Scientist: The target is a Nudix hydrolase domain-containing protein from Actinomycetes. The site spans several strands, the N-terminal segment and a helical stretch near the C-terminus.

The target sequence is: MRKIVRRSVRAILIDEDDRLVLIKRIKPGSSPYWTTPGGGLESTDATLEAALRRELREELGAEADGFAQVFLFTAPDGDGVSVQHFFACRLVRLHEAERTGPEYADPSRGGYELDRVTIDELSAVDLKPDVLKGFIASNEEALLSV

The starting design, an 81-residue minibinder, is: MSKLEQEVLDSVMDQFGSLFDDEEKFKKQVKKILKNVLKDGRLGNISFSKMAKEFKKIGVEEDDAGVLNKILIMVLKKLKK

Structure prediction before any mutation:
Amino acid sequence: MRKIVRRSVRAILIDEDDRLVLIKRIKPGSSPYWTTPGGGLESTDATLEAALRRELREELGAEADGFAQVFLFTAPDGDGVSVQHFFACRLVRLHEAERTGPEYADPSRGGYELDRVTIDELSAVDLKPDVLKGFIASNEEALLSV
Amino acid sequence: MSKLEQEVLDSVMDQFGSLFDDEEKFKKQVKKILKNVLKDGRLGNISFSKMAKEFKKIGVEEDDAGVLNKILIMVLKKLKK
């Protein structure tokens, strides 16, 4: 088995209107792209779920419930592999003014916008990683029933 | 190989295949596990603990194996069995 060089956690975060809560990245001179909220594990995270709850607070000022790991994205990364754990979860509250991530304080990193899109709208959205778009579209009913 | 087994195999290879240098060897090992675990063709007869133990023997760590139950459930929902 190859060495895992990075683990991260990501949320397929579903709001009260059955929309995905995504982060839209905006850089001048480039097309926008979308990512799921999340990030790398830290040594102080007790579990994958705890790491994801921390990331949701940092990036969105959000709380969520009903976490279920539903998708694993693995890819070559240097001399090993990276692993992204995707959890389906339901939004409980979101207060964008409470987000604390350092990327929101640094204009040189470009724009970070909260965006809410339906699964049907994903065809028009450049979601990263691209394979996740196909997964979500193929599993809409299962994901919305979390 | 049943339709359920093939769909689960495809999903496991898509999600776990990059963890292994010899993907064809891993694929053969996964086929053997799925054939033994899914003999009745129903998720309700499957012990997730047994499946996780079998995958651990071939190098899939417990933290990564946690998604396997959801793969099976989602494949069953997609196939509407």

How do they meet?

Colleague: Every structure and outcome here is computed, and none is measured. The binder's first helix lies against target Phe71, Leu72, Thr74 and the N-terminus. Its fourth helix reaches from target Arg7 across Val70 to the C-terminal stretch. Each round changes the reference, meaning the best binder so far, and is judged against it.

Scientist: How would you classify predicted binding with Met74→Thr in the binder: increased, decreased or unchanged?

Colleague: Greatly decreased. Met74, in the fourth helix, rests against target Val70, Phe135, Asn139, Ala142 and Leu143. With threonine, no reliable binding pose emerges. It is probably too short and polar for this largely hydrophobic patch.

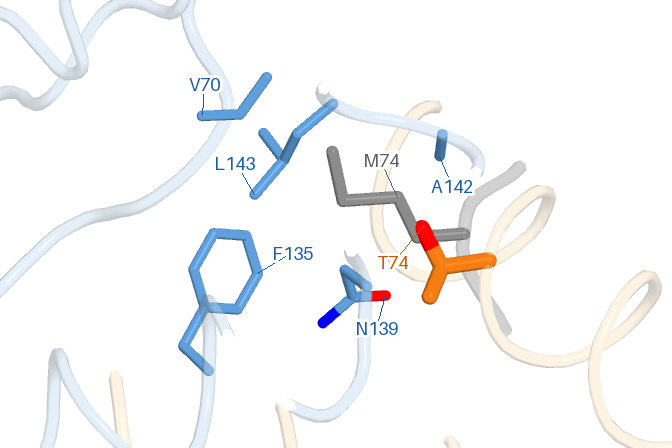
Met74→Thr beside target Val70, Phe135 and Leu143, with the old side chain gray, the new one orange and target residues blue. Each close-up shows one of several predicted models, with close polar atoms joined by dashes; the text goes by what most predictions agree on, which may be fewer bonds.

Scientist: Does Gln15→Lys give better predicted affinity than the reference has?

Colleague: No, far poorer, and the binder's placement becomes uncertain. Gln15, in the first helix, contacts target Phe71 and Leu72, hydrogen-bonding to the Leu72 backbone and, through its own backbone, to target Thr74. Lysine presumably cannot reproduce the neutral amide's fit against that strand.

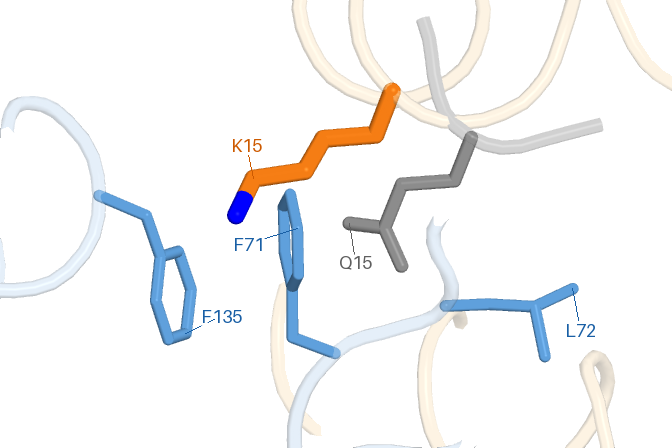
Gln15→Lys laid onto the earlier pose, near target Phe71, Leu72 and Phe135.

Scientist: Were the binder to carry Ile73→Tyr, how would it fare?

Colleague: Likely better, so this becomes the reference. Ile73, in the fourth helix, has no consistent target contact. Tyrosine just grazes target Ala142, while binder Lys77 gains contact with target Glu141. The larger ring may extend the edge of the interface, though such light contact explains little.

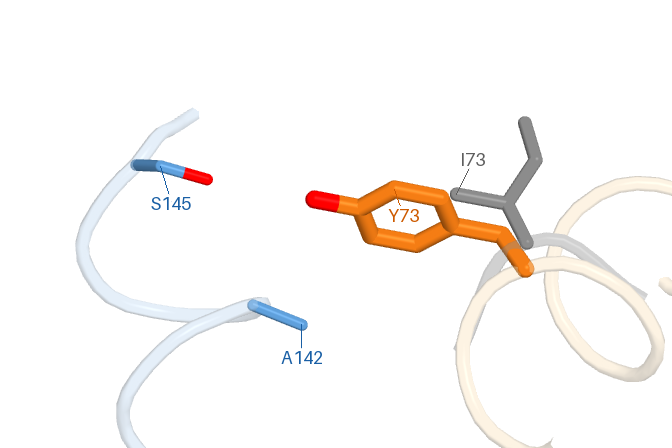
Ile73→Tyr with target Ala142 and Ser145.

Scientist: Does Gly59→Ile tend to improve or spoil modelled binding?

Colleague: It tends to spoil it badly. Gly59 sits in a binder loop and only brushes target Met1, yet the variant has no dependable pose. That contact hardly explains the loss. Perhaps the loop needs a backbone shape that glycine allows and a branched residue resists.

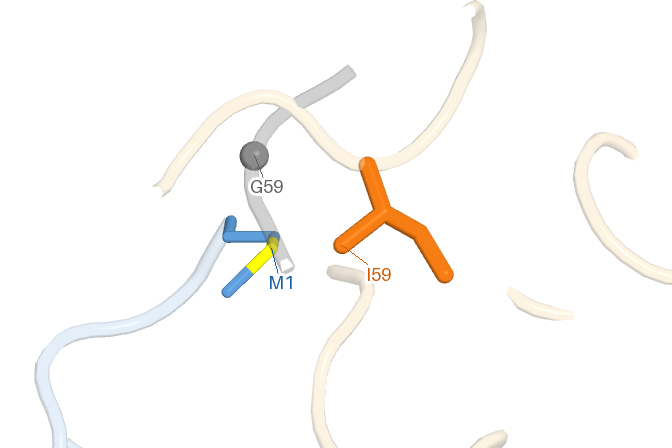
Gly59→Ile with target Met1.

Scientist: True or false: with Phe16→Thr, the binder is predicted to bind less well than the reference.

Colleague: True, predicted binding weakens. Phe16, in the first helix, leans on target Leu72, whereas threonine only skims target Leu72 and Thr74. Binder Val67, Lys70 and Met74 also lose their packing against target Val70, suggesting that the ring helps seat the fourth helix too.

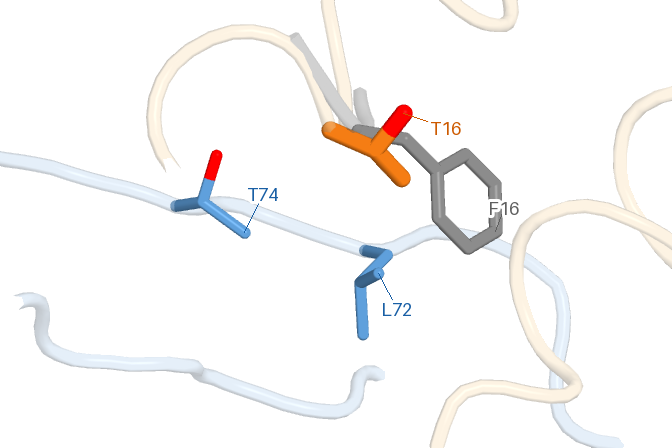
Phe16→Thr with target Leu72 and Thr74.

Scientist: Is Ser18→Leu expected to increase affinity?

Colleague: Yes, an increase is expected, and the change is kept. Ser18, in the first helix, packs only against target Thr74. Leucine also reaches target Ala75, Pro76 and Val81, probably covering nonpolar surface that the small serine leaves open. Elsewhere, binder Lys78 gains contact with target Ser138.

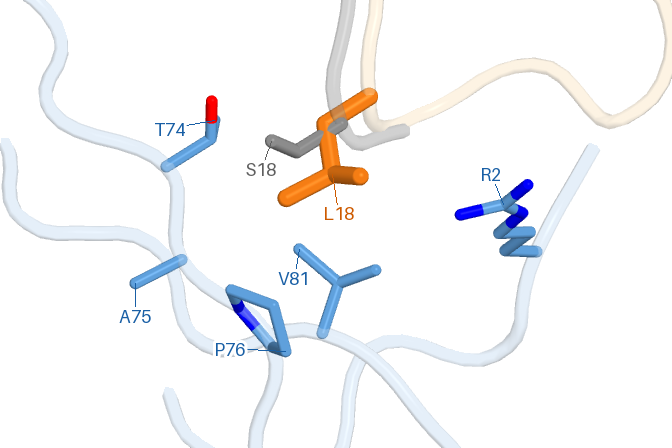
Ser18→Leu with target Thr74, Ala75, Pro76 and Val81.

Scientist: Is computed binding increased, decreased or unchanged by Val67→His/Lys78→Leu?

Colleague: Sharply decreased, with no trustworthy pose. In the reference's fourth helix, Val67 sits against target Gln69 and Phe71, and Lys78 against target Ser138. A larger, more polar histidine may fit poorly in valine's space, but either change could be responsible.

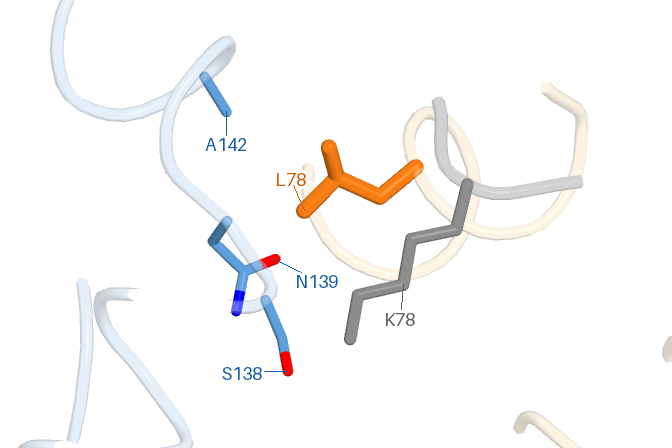
Lys78→Leu laid onto the earlier pose, near target Ser138, Asn139 and Ala142.

Scientist: Does Leu19→Glu/Asp21→Asn give better affinity than the reference has?

Colleague: No, much poorer predicted affinity, and no settled placement. Leu19, in the first helix, contacts target Ile4, Thr74 and Val81 and shares a backbone hydrogen bond with target Arg2. Asp21, in the following loop, forms a salt bridge with that arginine. Putting a charge on a mostly nonpolar surface and removing the bridge could both contribute.

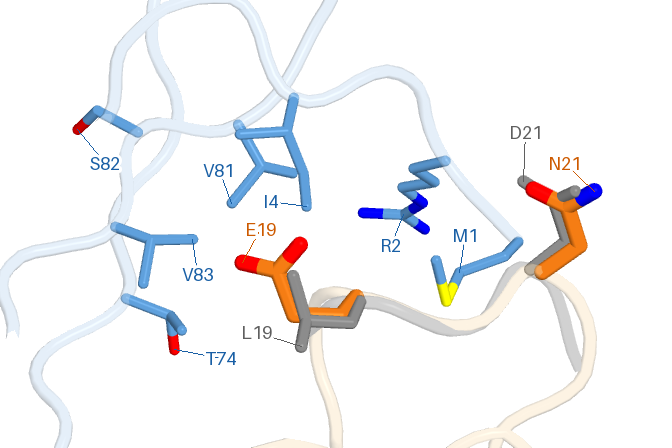
Leu19→Glu/Asp21→Asn laid onto the earlier pose, near target Arg2, Ile4, Thr74 and Val81.

Scientist: How would a binder carrying Met74→Ile fare?

Colleague: Likely on par with the reference, so methionine stays. Isoleucine keeps target Val70, Phe135 and Asn139 but gives up Ala142 and Leu143. Binder Tyr73 gains a hydrogen bond to target Ser145, while binder Lys78 leaves target Ser138. A shorter side chain seems tolerable here when it is as hydrophobic as isoleucine.

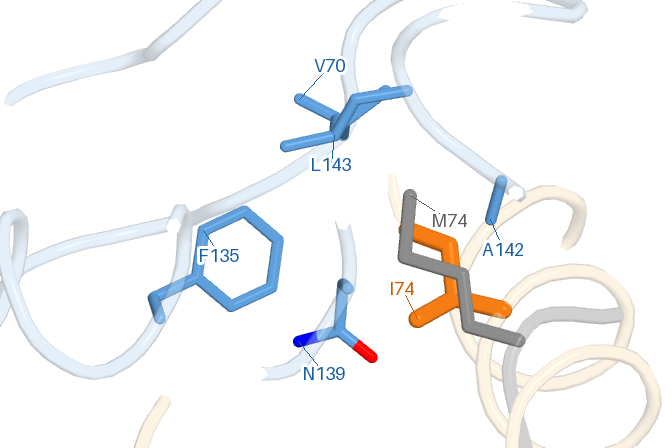
Met74→Ile with target Val70, Phe135, Asn139, Ala142 and Leu143.

Scientist: Tell me whether Met74→Glu tends to improve or spoil predicted binding.

Colleague: It tends to spoil it severely. Glutamate loses the packing against target Val70, Phe135 and Leu143 and scarcely reaches Asn139 and Ala142. Binder Lys78 loses target Ser138, although binder Leu18 adds a backbone hydrogen bond to target Arg2. Glutamate is close to methionine in length, so the cost of burying its charge is the likelier problem.

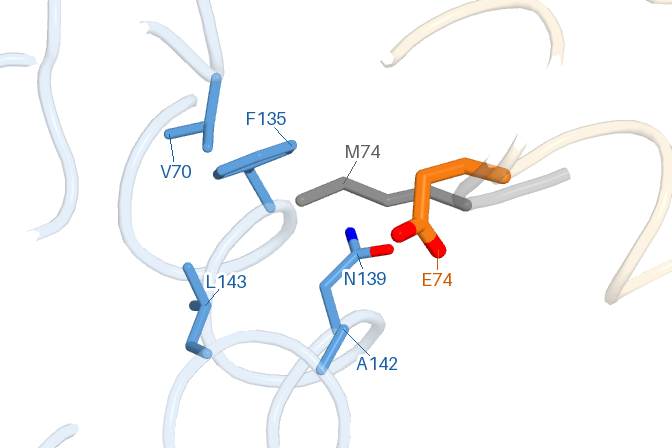
Met74→Glu with target Val70, Phe135, Asn139, Ala142 and Leu143.

Scientist: True or false: with Arg42→Lys/Met74→Phe, the binder no longer binds as well as the reference.

Colleague: False; it is predicted to bind better, and both changes carry forward. Binder loop position 42 makes no lasting target contact with either residue. Phe74 meets the same target residues as methionine, and its rigid ring may fill the patch beside target Phe135 more fully. Binder Asp63 gains target Leu48, while binder Lys78 loses target Ser138. Neither change appears alone, so the credit stays with the pair.

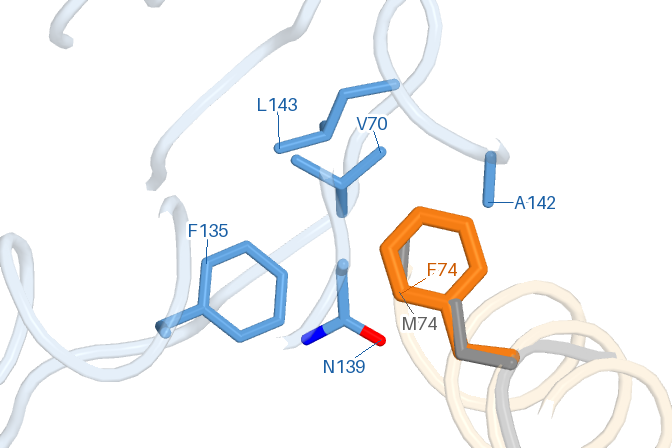
Met74→Phe with target Val70, Phe135, Asn139, Ala142 and Leu143.

Scientist: Is Leu19→Arg/Phe20→Asp expected to raise affinity?

Colleague: No; a large decrease is expected, and the bound arrangement is unresolved. In the reference, Leu19 lies against target Ile4 and Thr74, and Phe20, in the adjoining loop, against target Met1. Both become charged, which probably suits these mostly nonpolar partners poorly, though their effects cannot be separated.

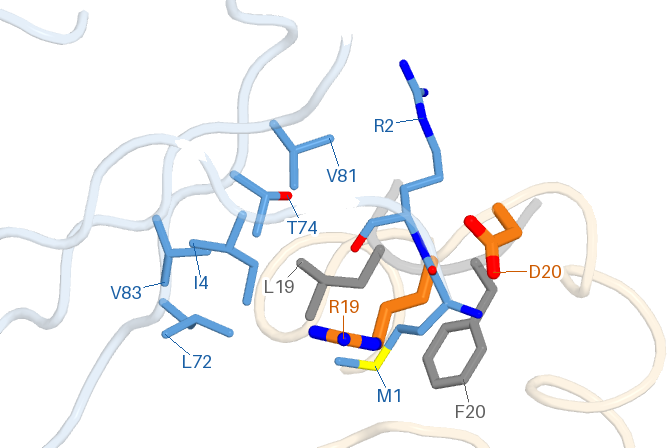
Leu19→Arg/Phe20→Asp laid onto the earlier pose, near target Met1, Arg2, Ile4 and Thr74.

Scientist: Classify predicted binding with Leu19→Ile: increased, decreased or unchanged?

Colleague: Decreased. Isoleucine retains the contact with target Thr74 and the backbone bond to target Arg2, but trades target Ile4 for Met1. A salt bridge gained between binder Glu61 and target Arg7 does not compensate. Leucine and isoleucine are equal in size and both hydrophobic, so where the side chain branches appears to matter.

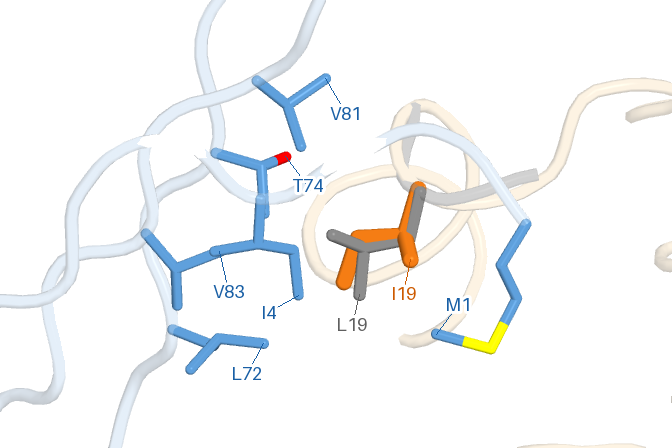
Leu19→Ile with target Met1, Ile4 and Thr74.

Scientist: Does Lys78→Met/Lys81→Tyr give better modelled affinity than the reference has?

Colleague: No, poorer. Binder Lys78 only grazes target Ser138 and Asn139, while methionine settles against Asn139 and Ala142. Position 81, the binder's last, has no regular contact either way. Binder Glu61, Val67 and Lys70 gain target Met1, His85 and Gln69 respectively, but Val67 loses target Val70 and Phe71, and binder Asp63 loses target Leu48. The fourth helix may be shifting into a less favorable position.

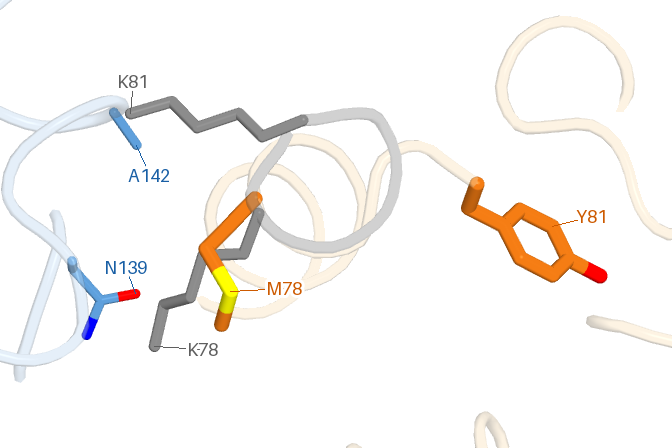
Lys78→Met/Lys81→Tyr near target Asn139 and Ala142, with the old binder laid onto the new pose.

Scientist: Were the binder to carry Lys70→Gly, how would it compare?

Colleague: Likely better than the reference, which it replaces. Lys70, in the fourth helix, presses on target Val70, whereas glycine only brushes target Gln69. Elsewhere, binder Glu61 gains target Met1 and a salt bridge to target Arg7, and binder Asp64 gains target Leu72. Glycine usually destabilizes helices, but removing a long side chain may let this one sit more snugly.

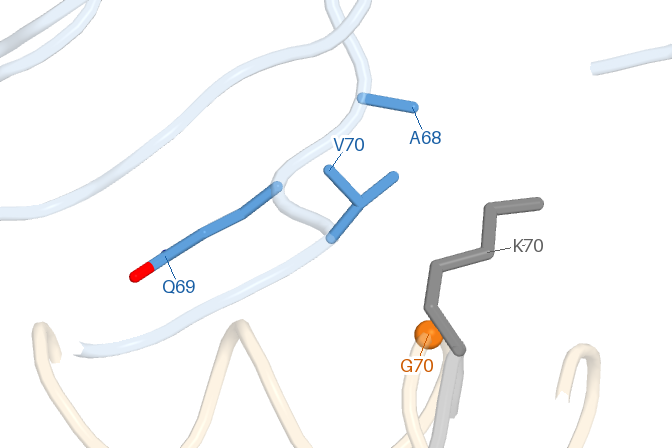
Lys70→Gly with target Ala68, Gln69 and Val70.

Scientist: Would Leu18→Ile/Phe74→Lys tend to improve or spoil binding?

Colleague: It is predicted to spoil it greatly. Binder Ile18 keeps leucine's partners, and binder Leu19 gains target Val81, but Lys74 retains only target Asn139. Binder Tyr73 loses target Val146 and a hydrogen bond to the target's Ala142 backbone, and binder Asp64 loses target Leu72. A charge at the hydrophobic patch is a plausible cause, echoing glutamate, although Ile18 may contribute.

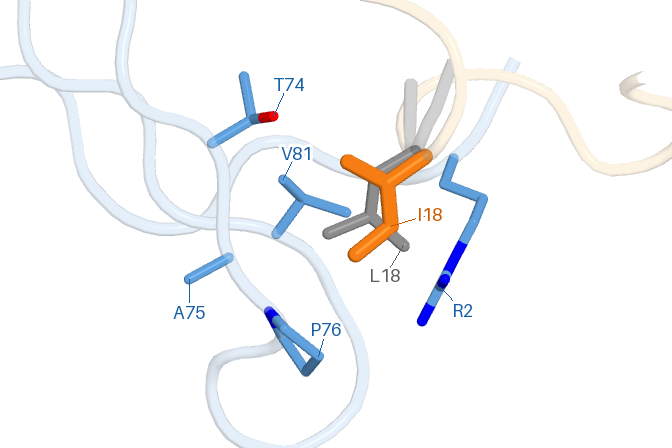
Leu18→Ile with target Thr74, Ala75, Pro76 and Val81.

Scientist: True or false: with Asp21→Phe/Asp64→Tyr, the binder falls short of the reference.

Colleague: True, it is predicted to bind less well. Binder Phe21 rests on target Met1 and Arg2, which aspartate only skims. In the fourth helix, Tyr64 contacts target Arg7, Val83 and His85, replacing aspartate's salt bridge to Arg7 and contact with Leu72. Binder Glu61 loses its own Arg7 bridge and target Met1, and binder Leu19 loses target Ile4. Binder Asp63 now pairs with Arg7, and the Leu18 backbone bonds to target Arg2, but the gains apparently fail to repay the losses.

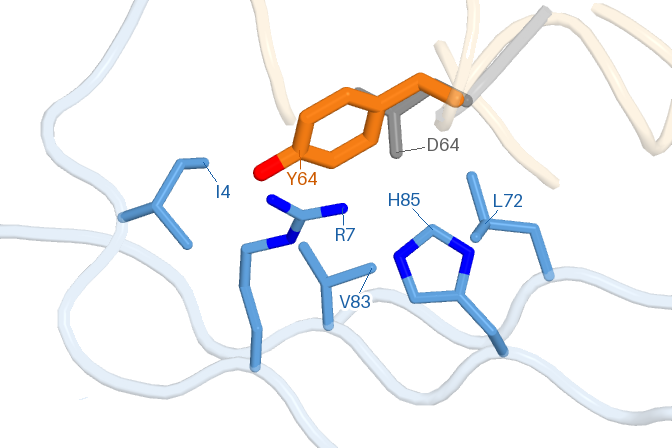
Asp64→Tyr with target Arg7, Leu72, Val83 and His85.

Scientist: Which design ranks best overall?

Colleague: The one carrying Ser18→Leu/Arg42→Lys/Lys70→Gly/Ile73→Tyr/Met74→Phe. It is predicted to bind far better than the start, and its interface is modelled with confidence.

Its sequence is: MSKLEQEVLDSVMDQFGLLFDDEEKFKKQVKKILKNVLKDGKLGNISFSKMAKEFKKIGVEEDDAGVLNGILYFVLKKLKK

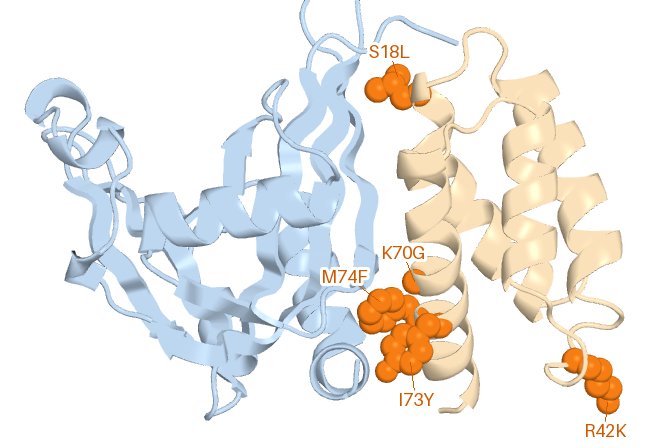
The whole final complex, with the target pale blue, the binder pale orange and side chains that differ from the start as orange spheres.

Scientist: What does this target want from a binder?

Colleague: The predictions favor two helices that combine hydrophobic packing with well-placed polar groups. In and just after the binder's first helix, Gln15 bonds to the target's strand backbone, Phe16 covers target Leu72, Leu18 reaches target Pro76 and Val81, and Leu19 and Phe20 meet the target's N-terminal segment.

On the fourth helix, they favor a sizeable hydrophobic residue at binder position 74, phenylalanine in the best design, facing target Val70, Phe135 and Leu143. Around it, the binder has a compact Val67, a minimal Gly70 and Tyr73 at the rim, with acidic Glu61 and Asp64 pairing with target Arg7.

They disfavor charged or small polar residues at binder position 74, lysine at 15, threonine at 16, and isoleucine at 19 or 59. Charges at 19 and 20, and bulkier residues at 64 and 67, also look unfavorable, though that evidence comes only from paired changes.